Mutations in an antibody Fv against ErpA

The target is the iron-sulfur cluster insertion protein ErpA from Xanthomonas campestris pv. campestris.

Target sequence: MSTLVSLPTAAPAPDYQSIDRPLNFSNAAAAKVRELIQEEGNAELALRVYIQGGGCSGFQYGFEFDENRAEDDLAVATDGVTLLVDPLSLQYLMGAEVDYTESLTGAQFVIRNPNAKTTCGCGSSFSV

Starting Fv, numbered sequentially along each chain: VH: QVQLVQSGAEVKKPGASVKVSCKASGYRLASRKLNWVRQAPGQGLEWMGEINPLLGSPYYDEKFQGRVTMTRDTSISTAYMELSRLRSDDTAVYYCARAQAGDYGTLDYWGQGTTVTVSS VL: DIQMTQSPSFLSASVGDRVTITCRASQSVLGYLAWYQQKPEKAPKRLIYKASTLDSGVPSRFSGSGSGTEFTLTISSLQPEDFATYYCQQVFFRPYTFGQGTKLEIK

In silico complex, binder last:
């Protein structure tokens, strides 16, 4: 179950994006992060998602652990695991879902981003 | 009291390899990205790459691809940078530095540096 | 790769002066820029991150500004301990490139 925090007021997004959650954190991703946190032995860790430049489409998604939370971070909790995003990155991630997939080619965190105009085949790069 | 303590100075011949260690204390090595940066004598700072404990593979600057390997051993809180096929222009001070989360890699704590001298 | 160009490369100033160092990126890095101070034979020390956020323990005479492609570091009243080399670094595009440095010396 995800716990939302309030966002600053802005012009209304489409109903779908403005209803419940500025950012979604799937059960699969939360379960994977919990597993990794347990291996590290640090209950303070959260998953941080962010945007960086580069990649085949001009922007990339980034993921890192963070044991700290800035006052202006958005925090979303799913099954006791916290996802963090800074306000600048959130502008590019509004309404997105952080997920985790496993396949024959590997396992990875992925972003399903309604704001992306293009996405690379792996889902790790996009343009707006 | 975050600290990064690096291994001592090295003198190497061209064609050899060097492995610099970086021991972290005051935080859990696996909780943050770690960068490697070098500085040739009298020159500026040069970013070499990063290791992200969440991801399986490090990211290297293209100029070091094929020669650099960045690893870590979280059981002893130590990161390593190995540079192979050394040349005289690899003479530099090598730094490990911790990336602050949410800043995409700005470096909040630095090791003291390891001088590597490559000479015939 | 993003080129980071600092101006000036060398600056001579007196204690008490106000100094400004600029950093220009070859394309927008938004606000993902840091400033470092490095003294001889020492590791760099971060002064500013996210373009304008002062690191803890850094004196208030240091300030940073800018976004996109142009950034400045200002020292409002130069102190003897401020004579050092200053670097900007962008951290939006990998590789996270540094500027070439600005050496600040006593006049």
């Amino acid at each position: 179950m995800s716990t939302l925090v309030s966002l600053p007021t802005a012009a209304p997004a489409p109903d779908y994006q403005s209803i419940d959650r500025p950012l979604n954190f799937s059960n699969a991703a939360a379960a994977k992060v919990r597993e990794l946190i347990q291996e590290e032995g640090n209950a303070e860790l959260a998953l941080r998602v962010y945007i960086q430049g580069g990649g085949c489409s001009g922007f990339q998604y980034g993921f890192e652990f963070d044991e700290n939370r800035a006052e202006d971070d958005l925090a979303v909790a799913t099954d006791g695991v916290t996802l963090l995003v800074d306000p600048l990155s959130l502008q590019y991630l509004m309404g997105a879902e952080v997920d985790y997939t496993e396949s024959l080619t590997g396992a990875q965190f992925v972003i399903r981003n309604p704001n992306a105009k293009t996405t690379c085949g792996c889902g790790s790069s996009f343009s707006v | 009291q975050v600290q990064l303590v690096q291994s001592g100075a090295e003198v190497k011949k061209p064609g050899a390899s060097v492995k610099v260690s970086c021991k972290a204390s005051g935080y859990r090595l696996a909780s943050r990205k770690l960068n490697w940066v070098r500085q040739a004598p009298g020159q500026g700072l040069e970013w070499m790459g990063e290791i992200n404990p969440l991801l399986g593979s490090p990211y290297y600057d293209e100029k070091f691809q094929g020669r650099v390997t960045m690893t870590r051993d979280t059981s002893i809180s130590t990161a390593y940078m190995e540079l192979s096929r050394l040349r005289s222009d690899d003479t530099a001070v090598y730094y490990c530095a911790r990336a602050q989360a949410g800043d995409y890699g700005t470096l909040d704590y630095w090791g003291q540096g390891t001088t590597v001298t490559v000479s015939s | 790769d993003i080129q980071m160009t600092q101006s000036p490369s060398f600056l001579s100033a007196s204690v008490g002066d106000r100094v400004t160092i600029t950093c220009r990126a070859s394309q927008s890095v938004l606000g993902y820029l840091a400033w470092y101070q490095q003294k001889p034979e020492k590791a760099p020390k971060r002064l500013i991150y996210k373009a304008s956020t002062l690191d803890s323990g850094v004196p208030s005479r240091f300030s940073g500004s800018g976004s996109g492609t142009e950034f400045t570091l200002t020292i409002s009243s130069l102190q003897p301990e401020d004579f050092a080399t200053y670097y900007c670094q962008q951290v939006f595009f990998r590789p996270y490139t540094f500027g070439q440095g600005t050496k600040l010396e006593i006049k």

All structures and binding outcomes described here are computed predictions, not measurements.

1. The first variant carries VH R28T/A101H. In the starting design, VH Arg28 hydrogen bonds to the backbone of target Glu40 and touches Asn42, while VH Ala101 rests against target Glu64 and Asp66. Predicted affinity is essentially unchanged, so the starting design remains the running best. VH Thr28 hydrogen bonds to target Asn42 and Glu67, and VH His101 meets target Arg48, apparently trading old contacts for others of similar worth.

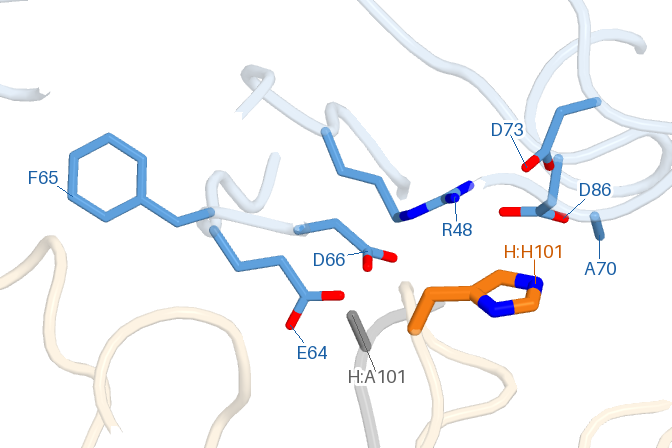
VH A101H near target Arg48, Glu64 and Asp66, with the old side chain gray, the new one orange and target residues blue. Here and below, any dashes link polar atoms that lie close in one sampled model; the discussion ignores those that don't recur across predictions.

2. VH L29I/N52D changes Leu29, which has no steady target contact, and Asn52, which hydrogen bonds to the backbone of target Phe63. Predicted affinity decreases. The Fv shifts, VH Asp52 loses the backbone bond, and VH Lys33 parts from target Tyr50 and Glu64. Aspartate lacks the amide donor of asparagine, a plausible cause, although neither mutation is tested alone.

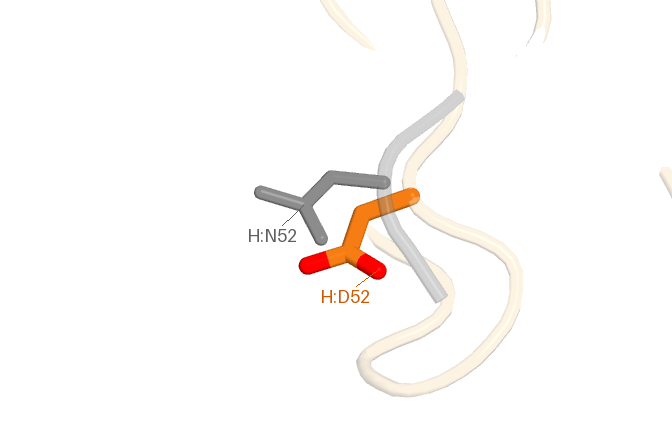
VH N52D, with the old binder overlaid on the new pose and no target residue near enough to draw.

3. VL F92S/R94L alters CDR-L3, where Phe92 lies against target Gln52, Gly53 and Phe59 and shares a backbone hydrogen bond with Gly53. VL Arg94 hydrogen bonds to target Gln60. The pair is predicted to be severely damaging, and no reliable binding pose emerges. Serine may be too small and polar to cover the surface under the ring, but its share of the loss is unknown.

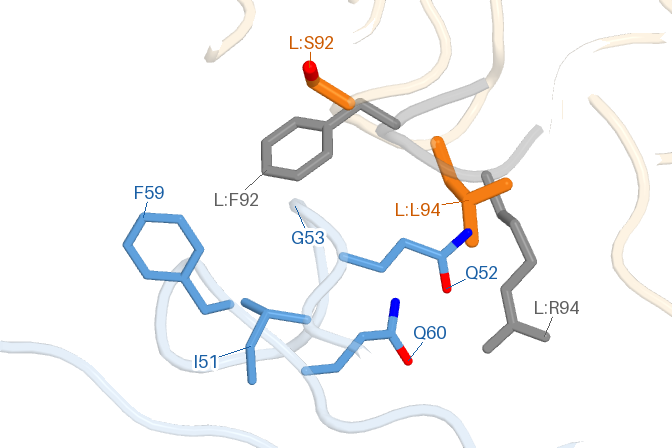
VL F92S/R94L beside target Gln52, Gly53, Phe59 and Gln60.

4. VH R28P/A101K is combined with VL Y32N. VH Arg28 contacts target Glu40 and Asn42, VH Ala101 sits on target Glu64 and Asp66, and VL Tyr32 hydrogen bonds to target Asp86 and touches Leu88. Predicted affinity decreases sharply. The complex is too uncertain for contacts to be assigned, leaving a loop constrained by proline, a crowded lysine and a missing aromatic ring all as possible causes.

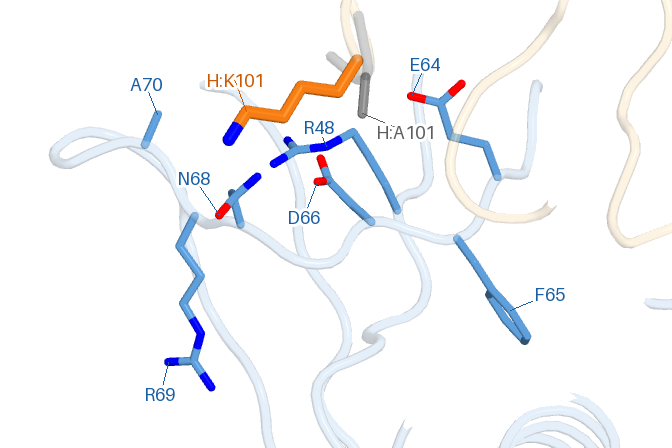
VH A101K with target Arg48, Glu64 and Asp66.

5. In VH A30Y/L54F/G102K, the original Ala30 only grazes target Glu40 and Phe65. VH Leu54 lies along target Phe63 to Phe65, and the VH Gly102 backbone hydrogen bonds to target Glu64. The combination is predicted to be tolerated, without a gain. In a shifted pose, VH Tyr30 reaches target Glu40, Asn42 and Leu45, VH Phe54 meets target Glu40 and Phe65, and VH Lys102 lies along target Asn68 to Ala70. Loss of the VH Lys33 salt bridge and the VH Asn52 hydrogen bond may cancel this added packing.

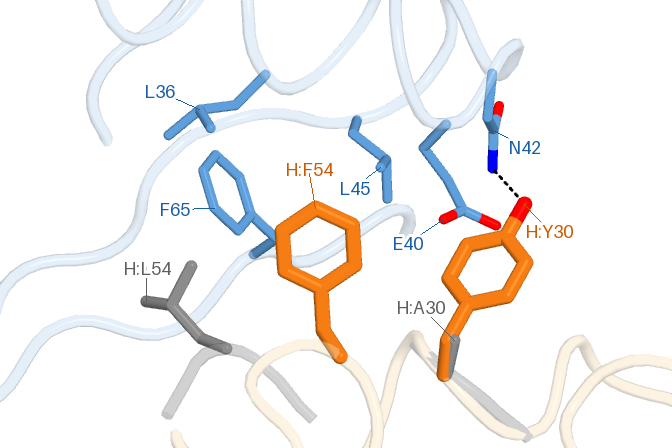
VH A30Y/L54F near target Glu40, Asn42, Leu45 and Phe65, with the old binder overlaid on the new pose.

6. VH A101D and VL R94L replace the alanine facing target Glu64 and Asp66 and the arginine bonded to target Gln60. A large decrease in predicted affinity follows, and the Fv cannot be placed with confidence. A new carboxylate beside two acidic target residues would be expected to repel them, though the VL mutation may also contribute.

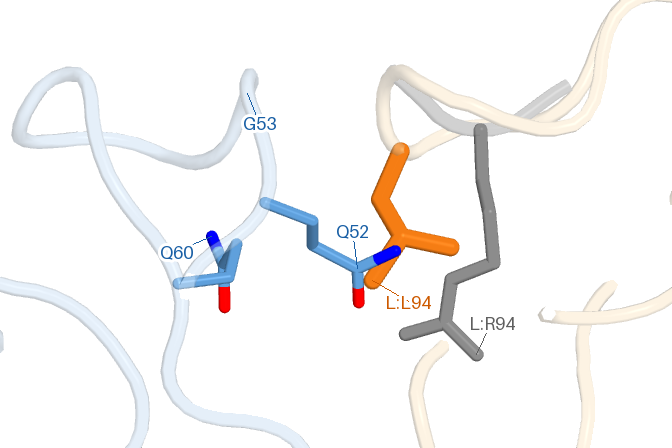
VL R94L with target Gln52, Gly53 and Gln60.

7. VH G102H is paired with VL Y32F. The glycine backbone bonds to target Glu64, and the tyrosine bonds to target Asp86 while touching Leu88. Predicted affinity holds about level. The pose moves, and VH His102 hydrogen bonds to target Arg48 and the Ala70 backbone, while VL Phe32, lacking a hydroxyl, keeps only target Leu88. VH Asn52 also loses its bond, so gains and losses probably balance.

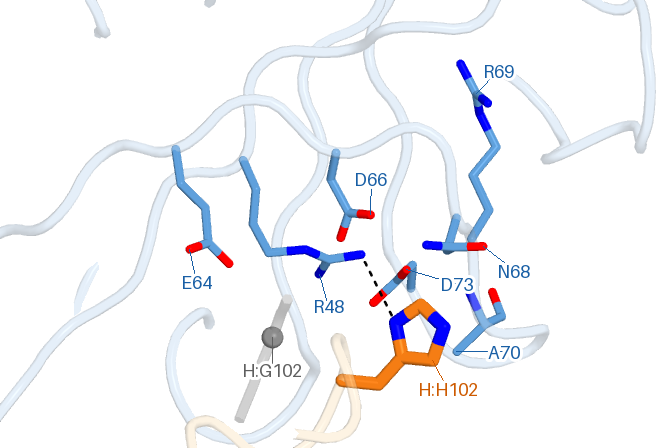
VH G102H among target Arg48, Glu64, Asn68, Arg69 and Ala70.

8. This variant joins VH A30T to VL L30Y/F93Y. VH Ala30 lightly contacts target Glu40 and Phe65, VL Leu30 brushes target Tyr92, and VL Phe93 covers target Gly53 and Gly54. Together the mutations are predicted to be highly damaging. No dependable pose is obtained, and the modest original contacts do not explain so large a loss.

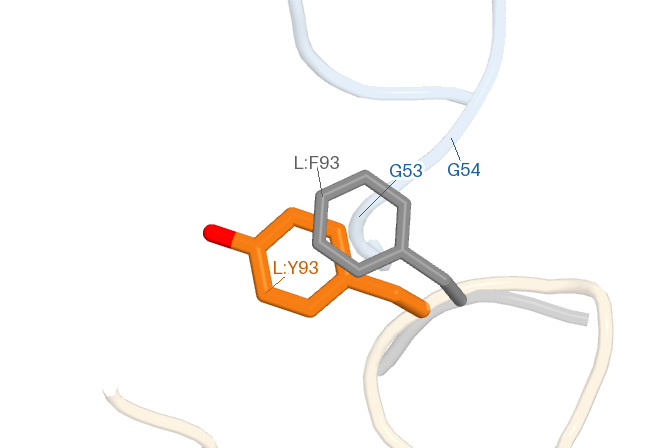
VL F93Y next to target Gly53 and Gly54.

9. VH A30T/N52D with VL R94L changes the alanine near target Glu40, the asparagine bonded to the target Phe63 backbone and the arginine bonded to target Gln60. Predicted affinity decreases. VH Thr30 gains a hydrogen bond to target Glu40 and VL Leu94 contacts target Gln52, but VH Asp52 hardly reaches target Phe63. As in variant 2, the salt bridge from VH Lys33 to target Glu64 disappears, which casts suspicion on the shared N52D.

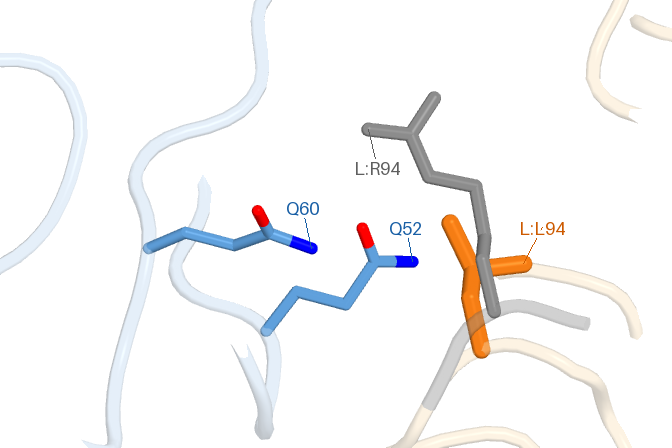
VL R94L alongside target Gln52 and Gln60.

10. VL F92L/R94H replaces the ring lying on target Gln52, Gly53 and Phe59, together with the arginine that reaches target Gln60. Predicted affinity decreases steeply, and the starting design is still the running best. With no trustworthy pose to inspect, one possibility is that this interface has too little support elsewhere to absorb both changes in CDR-L3.

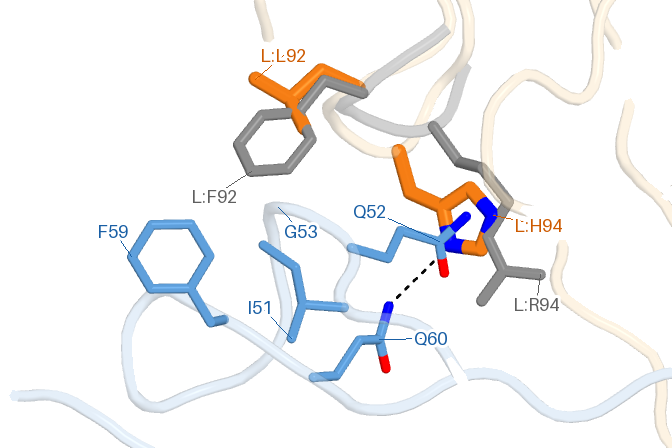
VL F92L/R94H near target Gln52, Gly53, Phe59 and Gln60.

11. VH L54F/Y104R alters two loops. Leu54 in CDR-H2 lies on the target strand from Phe63 to Phe65, while Tyr104 in CDR-H3 contacts target Tyr50 and Ile51 and hydrogen bonds to the Ile51 backbone and Ser89. Predicted affinity increases, and the variant becomes the running best. VH Phe54 keeps the strand contacts and extends to target Leu36, Leu47 and Phe109. VH Arg104 preserves both hydrogen bonds and adds a salt bridge to target Asp86. Fuller hydrophobic packing and charge pairing could each help, although Phe54 packed differently in variant 5, which showed no net gain.

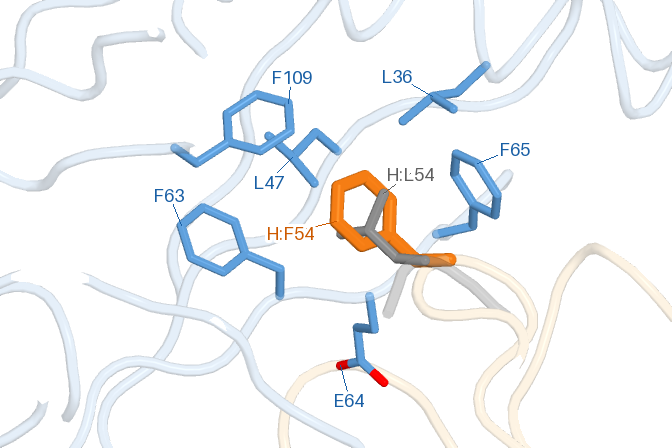
VH L54F among target Leu36, Leu47, Phe63, Phe65 and Phe109.

12. VH S31L and VL L30F change a serine that just reaches target Phe65 and a leucine with no persistent target contact. The pair is predicted to be advantageous and is carried forward into the running best. VH Leu31 nestles against target Glu40, Leu45 and Phe65, and VL Phe30 against target Leu88. Both probably bury nonpolar surface at underused positions, but their contributions cannot be separated.

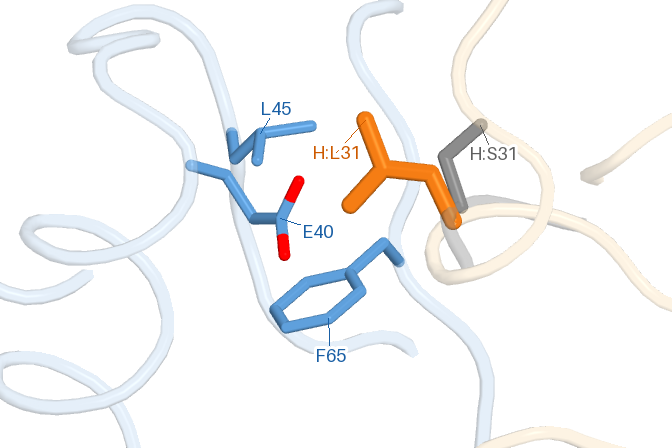
VH S31L by target Glu40, Leu45 and Phe65, with the old binder overlaid on the new pose.

13. VH R28S and VL R94L remove two arginines. In the running best, VH Arg28 forms a salt bridge with target Glu40, while VL Arg94 touches target Gln52 and hydrogen bonds to Gln60 and, backbone to backbone, Gly53. There is little change in predicted affinity. VH Ser28 hydrogen bonds to target Glu40, and VL Leu94 keeps the target Gln52 and Gly53 contacts, suggesting that neither charge is essential in this background.

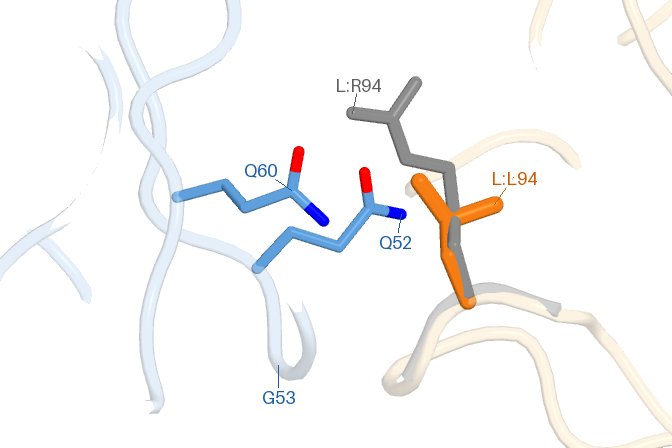
VL R94L beside target Gln52, Gly53 and Gln60.

14. VH A30V/L31I puts beta-branched side chains into CDR-H1. Ala30 skims target Glu40 and Phe65, and VH Leu31 contacts target Glu40, Leu45 and Phe65. The mutations are predicted to be tolerated but are not kept. VH Val30 gains packing with target Leu36 and Glu40, whereas VH Ile31 retains only target Leu45 and VH Lys33 loses its salt bridge, an exchange that appears roughly even.

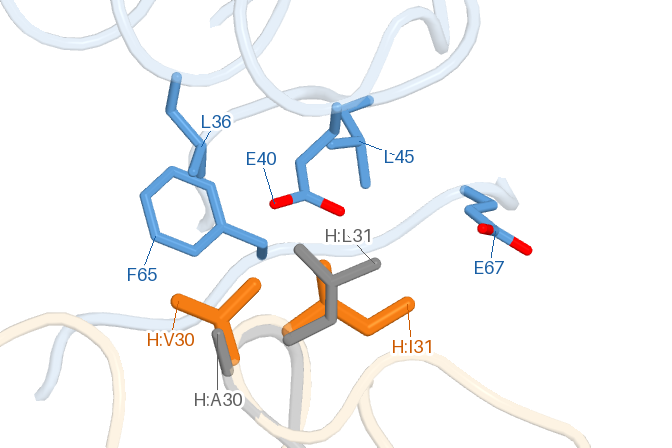
VH A30V/L31I near target Leu36, Glu40, Leu45 and Phe65.

15. VH A101V/R104W changes CDR-H3, where Ala101 touches target Asp66. VH Arg104 pairs with target Asp86, lies on Tyr50 and bonds to Ser89 and the Ile51 backbone. Predicted affinity decreases greatly. VH Val101 contacts target Glu64 and Asp66, and VH Trp104 lies against target Ala70 and Asp86 without the arginine's polar bonds. VH Asp103 also comes close to target Asp86, so repulsion may be replacing a salt bridge.

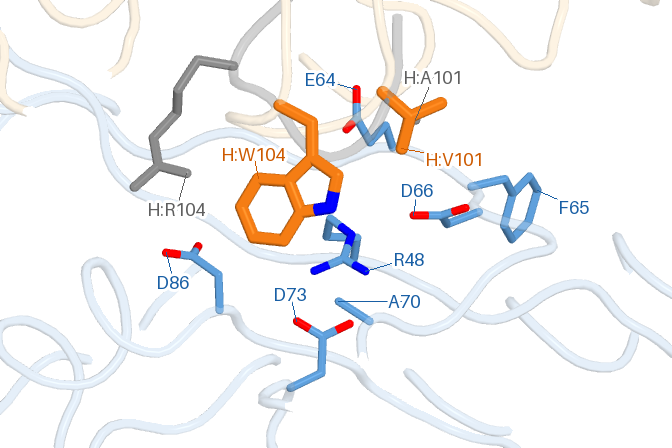
VH A101V/R104W near target Glu64, Asp66, Ala70 and Asp86, with the old binder overlaid on the new pose.

16. VL F92L/R94F replaces Phe92, now against target Ile51, Gln52, Gly53 and Leu88, and VL Arg94, which contacts target Gln52, Gly53 and Gln60. Predicted affinity stays about the same. Both new residues keep their backbone bonds to target Gly53, with VL Leu92 touching target Leu88 and VL Phe94 covering target Gln52 and Gln60. The contrast with variant 10 could reflect either the new ring or the mutations adopted since.

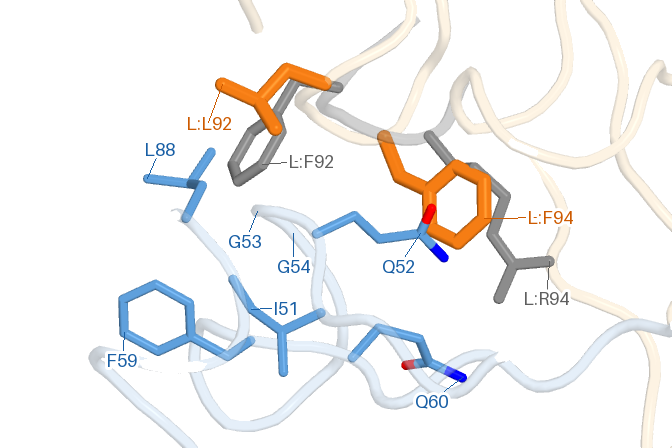
VL F92L/R94F with target Gln52, Gly53, Gln60 and Leu88.

17. VH R28S accompanies VL D55Q/R94L. VH Arg28 pairs with target Glu40, VL Arg94 contacts target Gln52, Gly53 and Gln60, and VL Asp55 has no stable target partner. The set is predicted to be tolerated, leaving the running best unchanged. VH Ser28 and VL Leu94 behave as in variant 13, and VL Gln55 stays out of contact, which probably explains its lack of visible effect.

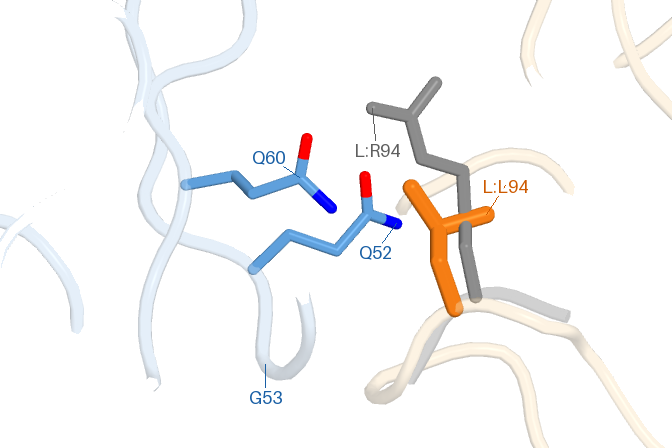
VL R94L near target Gln52, Gly53 and Gln60.

18. VL F30Y/F93Y/Y96R changes the phenylalanines resting on target Leu88 and Gly53, respectively, and the tyrosine that hydrogen bonds to target Gln52. Predicted affinity increases, and all three mutations enter the running best. Each new residue keeps its predecessor's contact, and VH Leu55 gains packing with target Phe109. These small differences do not clearly explain the gain, and no single mutation can be credited.

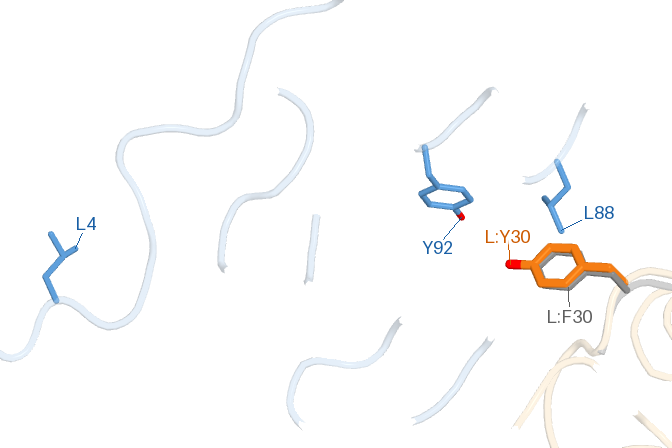
VL F30Y among target Leu4, Leu88 and Tyr92.

19. VH R28S and VL R94L are applied to the updated running best, in which the VH arginine pairs with target Glu40 and the VL arginine contacts target Gln52, Gly53 and Gln60. Predicted affinity is about equal, and the mutations are not adopted. VH Ser28 bonds to target Glu40, and VL Leu94 gives up only target Gln60. The retained contacts seem sufficient, even though the VH Lys33 salt bridge and some CDR-H2 packing are lost.

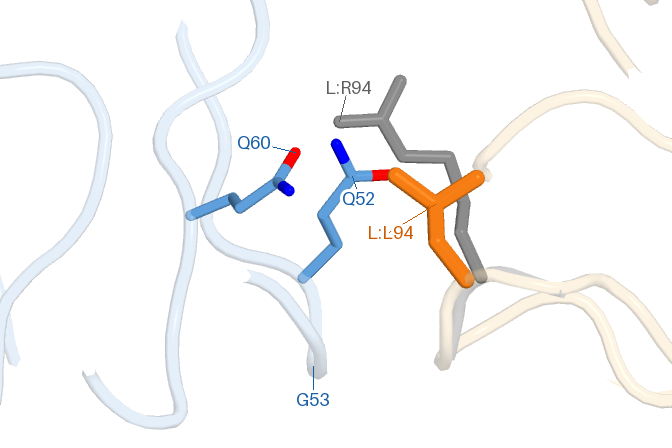
VL R94L shown with target Gln52, Gly53 and Gln60.

The best design overall is variant 18, which carries VH S31L/L54F/Y104R and VL L30Y/F93Y/Y96R relative to the start. Its predicted affinity is much higher than that of the starting Fv, and its interface is modelled with confidence.

Final Fv: VH: QVQLVQSGAEVKKPGASVKVSCKASGYRLALRKLNWVRQAPGQGLEWMGEINPFLGSPYYDEKFQGRVTMTRDTSISTAYMELSRLRSDDTAVYYCARAQAGDRGTLDYWGQGTTVTVSS VL: DIQMTQSPSFLSASVGDRVTITCRASQSVYGYLAWYQQKPEKAPKRLIYKASTLDSGVPSRFSGSGSGTEFTLTISSLQPEDFATYYCQQVFYRPRTFGQGTKLEIK

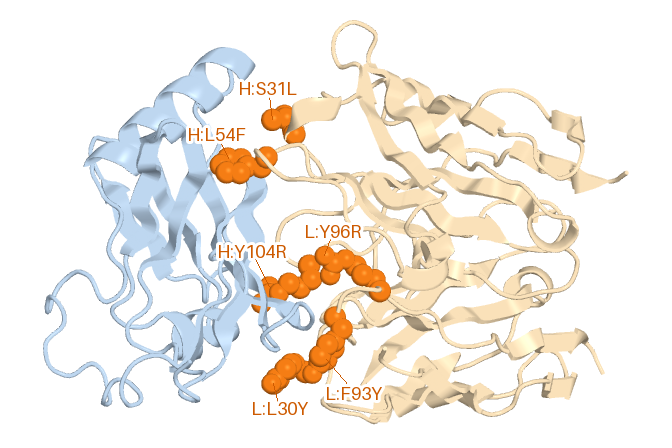
The whole final complex, with the target pale blue, the binder pale orange and the side chains that differ from the start as orange spheres.

Against ErpA, the predictions favor hydrophobic packing combined with positive charges placed at particular acidic residues. An aromatic ring at VH 54 and leucines at VH 31 and 55 cover the target patch formed by Leu36, Leu45, Leu47, Phe63, Phe65 and Phe109. Arginine at VH 104 suits target Asp86, Ser89 and the Ile51 backbone. Lysine at VH 33 pairs with target Glu64, and a neutral amide at VH 52 bonds to the target Phe63 backbone.

In VL, the favored design has aromatic residues at 30 and 92 against target Leu88, another at 93 over target Gly53, and a hydrogen-bonding side chain at 96 for target Gln52. Once the interface is strengthened elsewhere, the backbone bonds from VL 92 and 94 to target Gly53 survive side-chain changes, and the arginines at VH 28 and VL 94 are replaceable.

The predictions argue against aspartate at VH 52 or 101, tryptophan in place of VH Arg104, and small polar residues in place of the rings at VL 32 and 92. Because every variant combines mutations, these preferences for individual positions remain inferences.